The target is a pyruvate/ketoisovalerate oxidoreductase catalytic domain-containing protein from Thermanaeromonas.

Target sequence: MIELRFHGRYGQPVTPWAMAVATKALQQGRYVQVFENFGAFRSGAPMHTTVRISDNFIYTRSSNHTSPDIVVVLDNSLFGVTDVTRGLKPGGIVVAAGLQPEGLQALKDFRFISVPVPPGAGQEERKNALLEALADLGVIKRD

Starting minibinder: QPEYERQYIMQPAKKGGSKDVKIKATIKPKSGKLSEEEREELEEEAEEILKEVAEELEEEEEEEEED

Every structure and every verdict on binding here comes from computed predictions, not from measurement.

Our first mutant is Val53His, in the binder's helix, where valine rests against the target's Met19. With this swap, contact with the target is predicted to weaken. No reliable pose emerges, but a polar ring may suit methionine less well than valine does. The starting design remains our baseline.

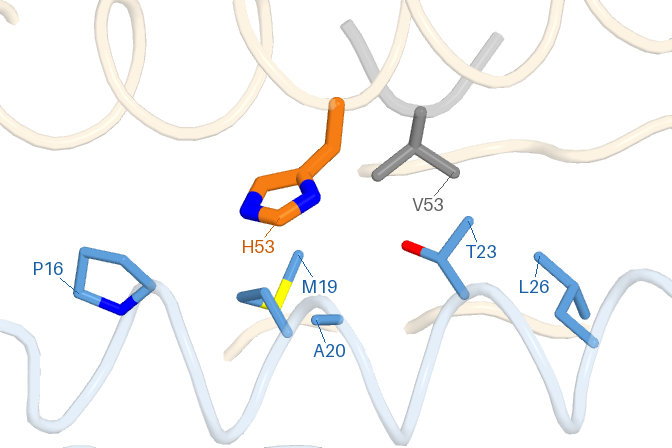
Val53His near target Met19 and Thr23, with the old side chain gray, the new one orange and target residues blue. The close-ups each come from a single predicted structure, whose polar contacts are dashed; some don't hold up in repeat predictions, and the text doesn't count them.

Arg6Gln sits in the binder's first strand, where arginine forms a salt bridge with target Glu36 and touches Phe38. The computed verdict is neutral, so arginine stays. Glutamine keeps only the backbone hydrogen bond to Glu36, suggesting that the salt bridge is dispensable.

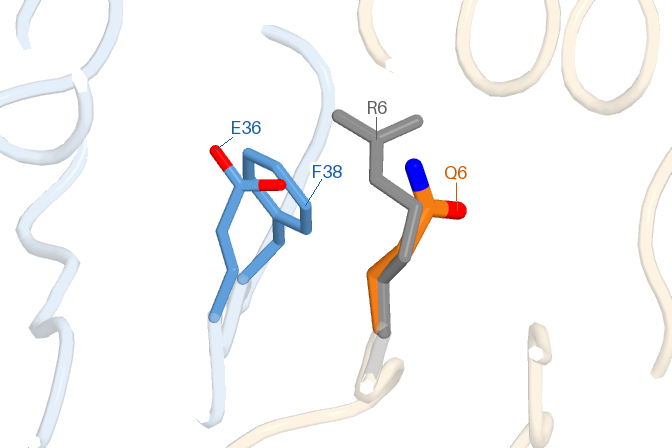
Arg6Gln beside target Glu36 and Phe38.

Tyr4Leu replaces a strand residue lying against target Phe38, Gly39 and Ala40. The model reports essentially unaltered binding, and the baseline stands. Leucine loses Gly39 but keeps the other contacts and a backbone bond to Phe38, so the ring seems optional.

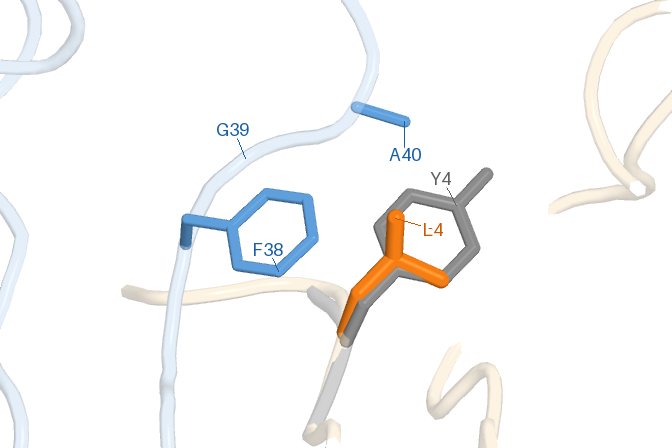
Tyr4Leu with target Phe38, Gly39 and Ala40.

Leu42Met/Val53Leu changes helix residues that touch target Phe38 and Met19, respectively. Under these swaps, the predicted interface becomes neither stronger nor weaker, and neither is kept. Methionine adds target Phe41, while the new leucine only grazes Met19 and Thr23; gains and losses may cancel.

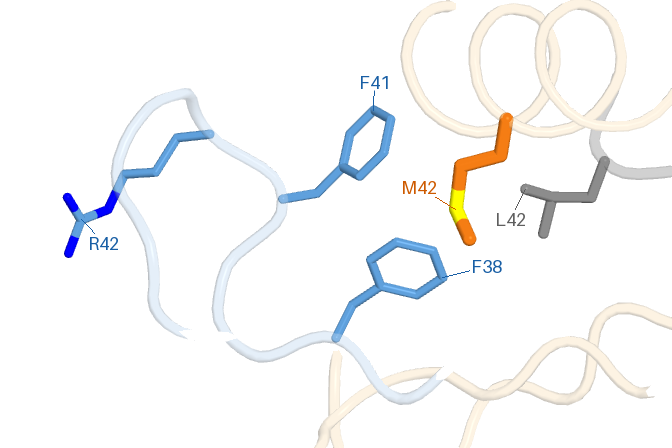
Leu42Met near target Phe38, Phe41 and Arg42.

Glu5Tyr alters a strand glutamate that touches target Phe35 and Asn37 and hydrogen-bonds to Ser63. Per the model, binding drops below the baseline. The mutant cannot be placed with confidence; perhaps the bulky ring fits this partly polar site poorly.

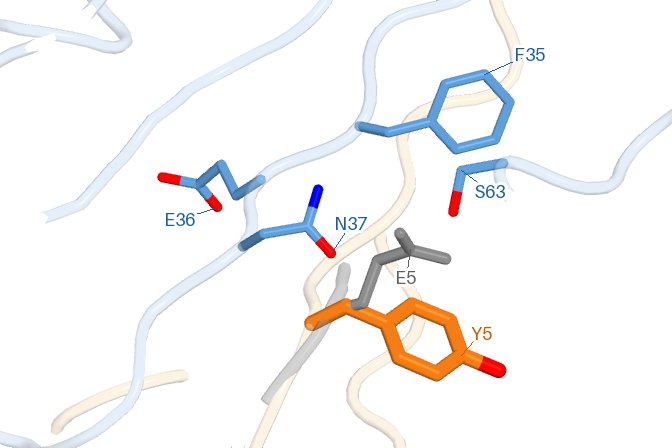
Glu5Tyr among target Phe35, Asn37 and Ser63.

Glu38Leu changes a helix residue with no lasting target contact. Should we make this swap, recognition is predicted to improve, and it enters the baseline. Leucine has no steady contact in this mutant either, so the contacts leave the gain unexplained.

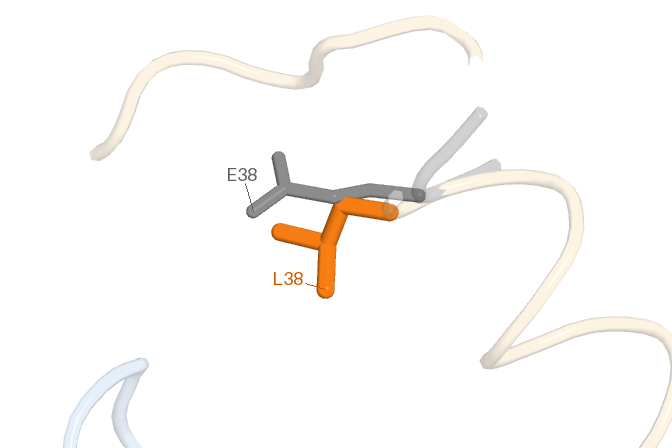
Glu38Leu, with no target residue close enough to draw.

Ile9Val/Pro12Val takes us back to the strand. Isoleucine touches target Gln33 and Arg61, while proline nestles against Leu26, Gly29, Arg30 and Tyr31. When both swaps are applied, modelled binding weakens. Binder Val9 loses steady contact and Val12 retains only target Leu26. Lost packing probably outweighs hydrogen bonds gained elsewhere, though we cannot blame either swap alone.

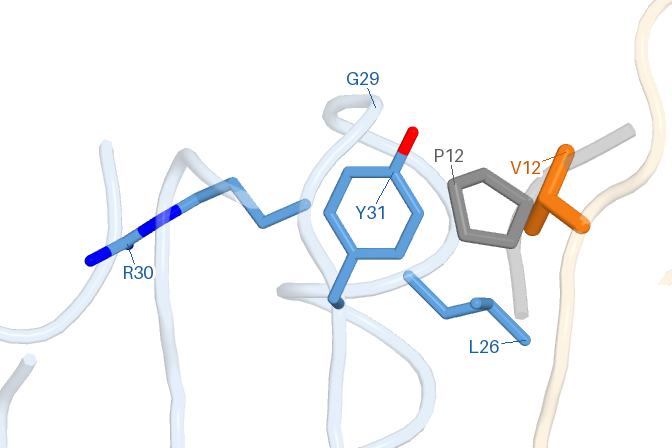
Pro12Val with target Leu26, Gly29, Arg30 and Tyr31.

Arg6Tyr/Lys14Gln/Val53Ala spans strand, loop and helix. Arginine pairs with target Glu36, lysine brushes Gly29, and valine meets Met19. The computed verdict is a large loss, with no dependable pose. Since the salt bridge seemed dispensable earlier, tyrosine's bulk or alanine's reduced packing may matter more, but the swaps are not separated.

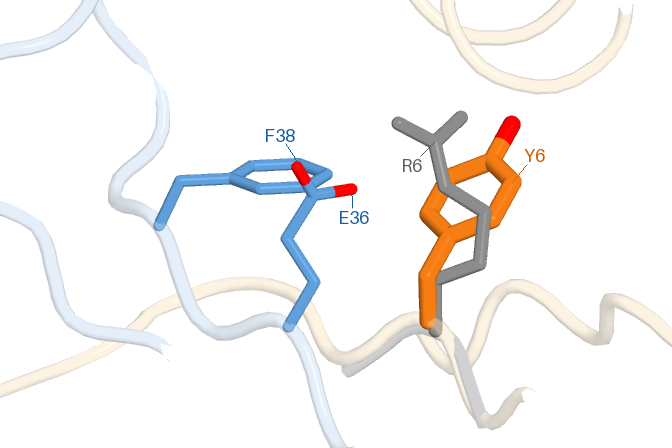
Arg6Tyr beside target Glu36 and Phe38.

Glu5Gln revisits the strand glutamate, which now hydrogen-bonds to both Asn37 and Ser63 of the target. The model reports impaired binding and offers no trustworthy pose. Glutamine is nearly the same size, so this result and the tyrosine mutant both point to a need for the carboxylate.

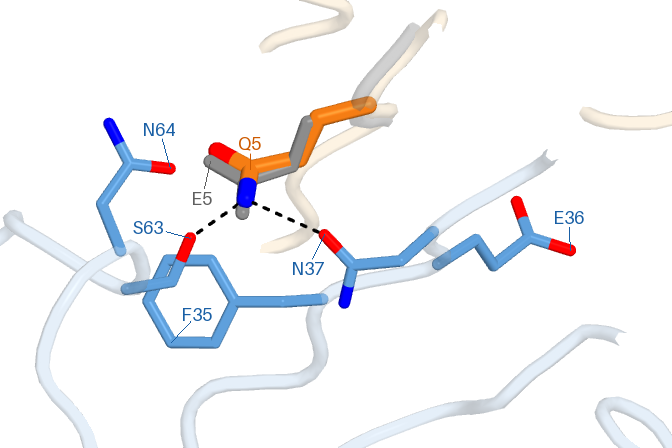
Glu5Gln among target Phe35, Asn37 and Ser63.

Pro2Trp/Glu3Gln/Leu57Tyr alters the binder's N-terminal end and helix. Proline touches target Asn37 and Phe38, glutamate hydrogen-bonds to the backbone at Phe38 and Ala40, and leucine meets Gln27. Under these swaps, the interface is expected to become weaker. Tryptophan reaches as far as target Pro46, Met47 and His48, and tyrosine adds Leu26, but glutamine loses Gly39 and the Ala40 bond. That loss, or the cost of fitting large rings, may outweigh the extra contact.

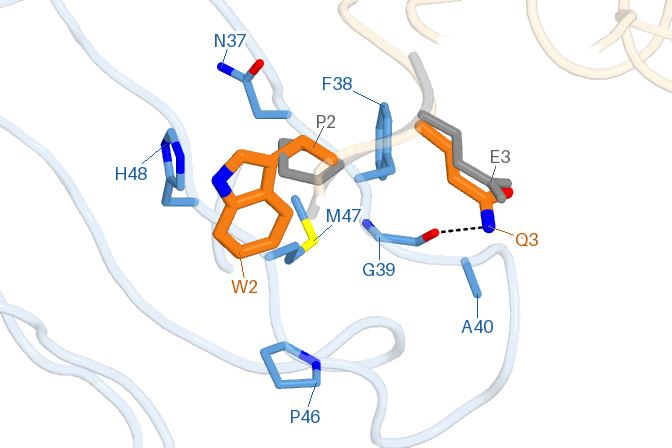
Pro2Trp/Glu3Gln near target Asn37 to Ala40 and Pro46 to His48.

Pro12Leu/Glu56Ser replaces the strand proline beside target Gly29 and Tyr31, along with a helix glutamate resting on target Thr23. Per the model, binding falls far below the baseline, and no clear pose remains. Both mutants lacking this proline fare worse, hinting that its rigid shape matters, although neither isolates it.

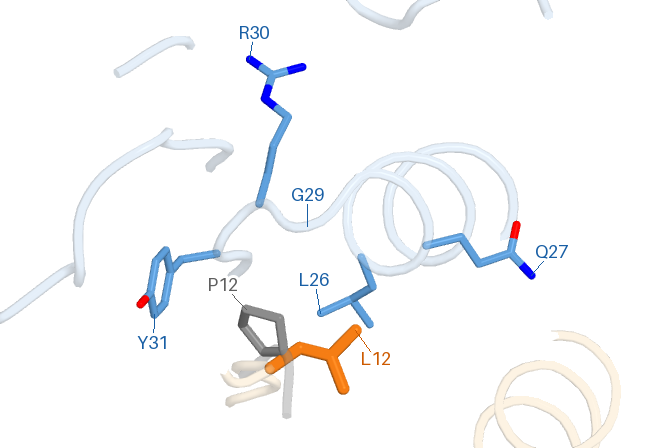
Pro12Leu near target Leu26, Gly29 and Tyr31.

Ile9Phe/Glu60Ala changes the strand isoleucine against target Gln33 and Arg61, and a helix glutamate against Gln27. Should both swaps be made, predicted recognition improves, giving a new baseline. Phenylalanine keeps isoleucine's partners and adds target Phe35, while alanine still touches Gln27. Aromatic packing is a plausible reason, though removing the glutamate may contribute.

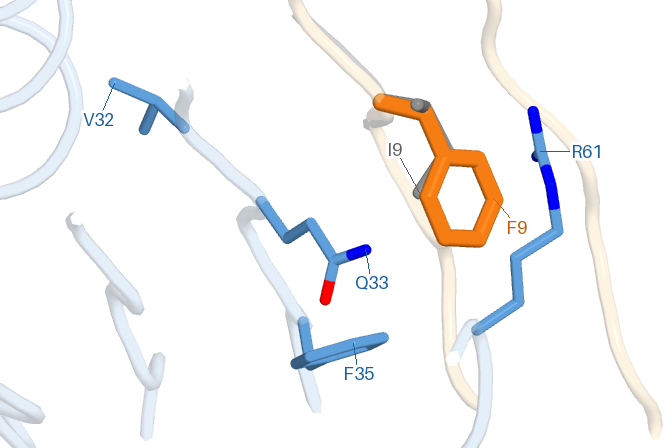
Ile9Phe with target Gln33, Phe35 and Arg61.

Ala13Phe lies in a binder loop, where alanine has no regular target partner. When it is applied, binding is expected to weaken. Phenylalanine finds no partner either, so the contacts offer no explanation.

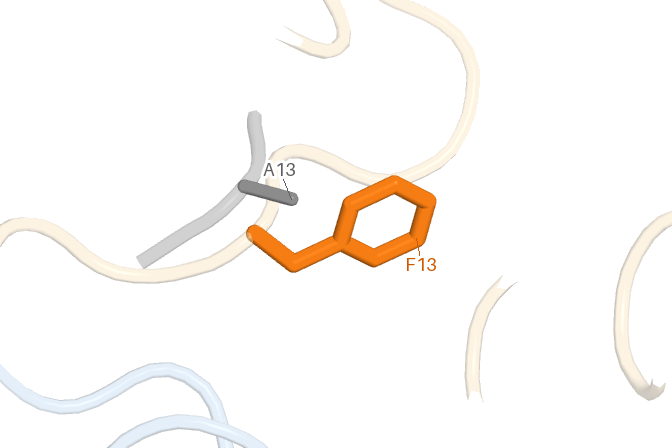
Ala13Phe, with no target residue within drawing range.

Tyr8Ile/Met10Leu changes strand residues that both cover target Met19. Tyrosine also touches target Val34 and hydrogen-bonds to Glu36, while methionine reaches Leu26. The computed verdict is a large loss, without a credible pose. Shorter, branched side chains may fail to fill this patch despite being hydrophobic.

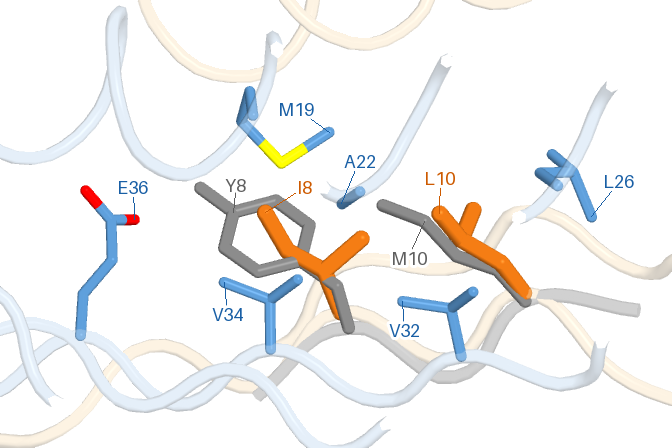
Tyr8Ile/Met10Leu near target Met19, Leu26, Val34 and Glu36.

Gly16Asp/Ala25Tyr/Glu43Lys affects a loop, the second strand and the helix, all at positions without steady target contact. The model reports improved binding, and all three join the baseline. The new residues do not engage the target either, though binder Val21 regains contact with target Leu26. The benefit may be indirect, and no single swap can claim it.

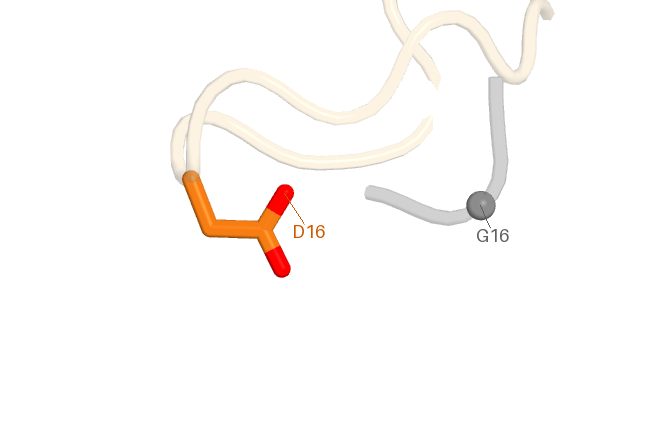
Gly16Asp, with the old binder laid onto the new pose and no target residue near enough to draw.

Leu57Phe changes a helix leucine touching target Thr23 and Gln27. Under this swap, the modelled interface is about as strong as before, so leucine stays. The ring adds target Leu26 and binder Glu65 gains a salt bridge to target Arg61, but binder Ala60 leaves Gln27, perhaps an even trade.

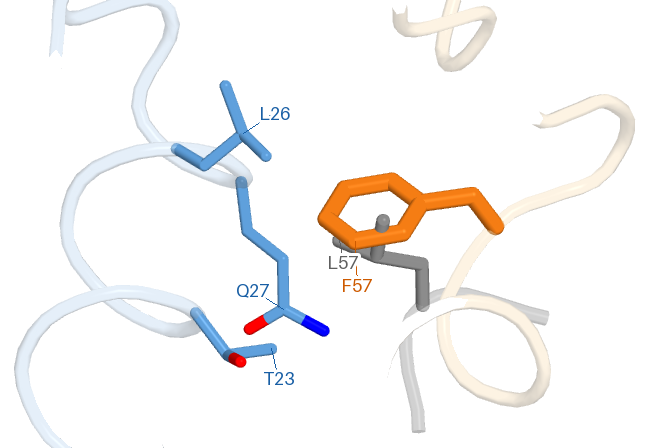
Leu57Phe beside target Thr23, Leu26 and Gln27.

The best design carries Ile9Phe/Gly16Asp/Ala25Tyr/Glu38Leu/Glu43Lys/Glu60Ala. It is predicted to bind far better than the start, with a confidently modelled interface.

Final sequence: QPEYERQYFMQPAKKDGSKDVKIKYTIKPKSGKLSEELREELKEEAEEILKEVAEELEEAEEEEEED

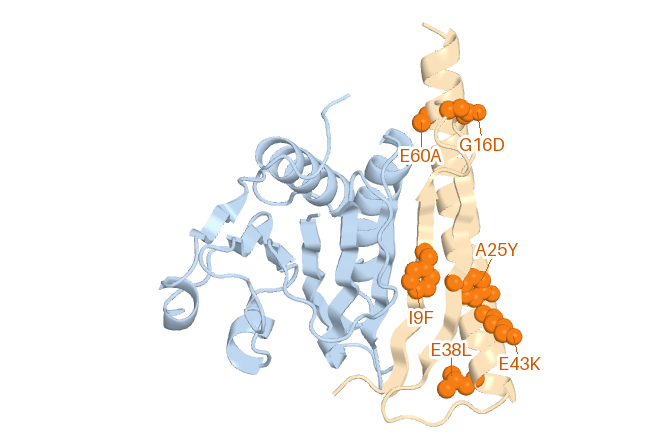
The final complex, target pale blue and binder pale orange, with side chains that differ from the start as orange spheres.

So what does this target want? The predictions favor a binder strand, running from position 3 to 12, whose backbone pairs with target Val32, Val34, Glu36 and Phe38. Along it, they favor glutamate at 5 for target Asn37 and Ser63, and tolerate leucine at 4 or glutamine at 6. Judging from combined swaps, they also favor tyrosine at 8 and methionine at 10 over target Met19, an aromatic ring at 9 beside Phe35, and proline at 12 against Tyr31.

The binder's helix supplies hydrophobic support. In the final model, its Leu38 and Leu42 reach target Phe41, while its Ile49 and Val53 cover target Met19. The predictions argue against histidine at 53, phenylalanine at 13, losing the carboxylate at 5, and trimming the strand's central side chains. Extra contact from bulky rings brings no assured gain, whereas positions away from the interface are worth exploring.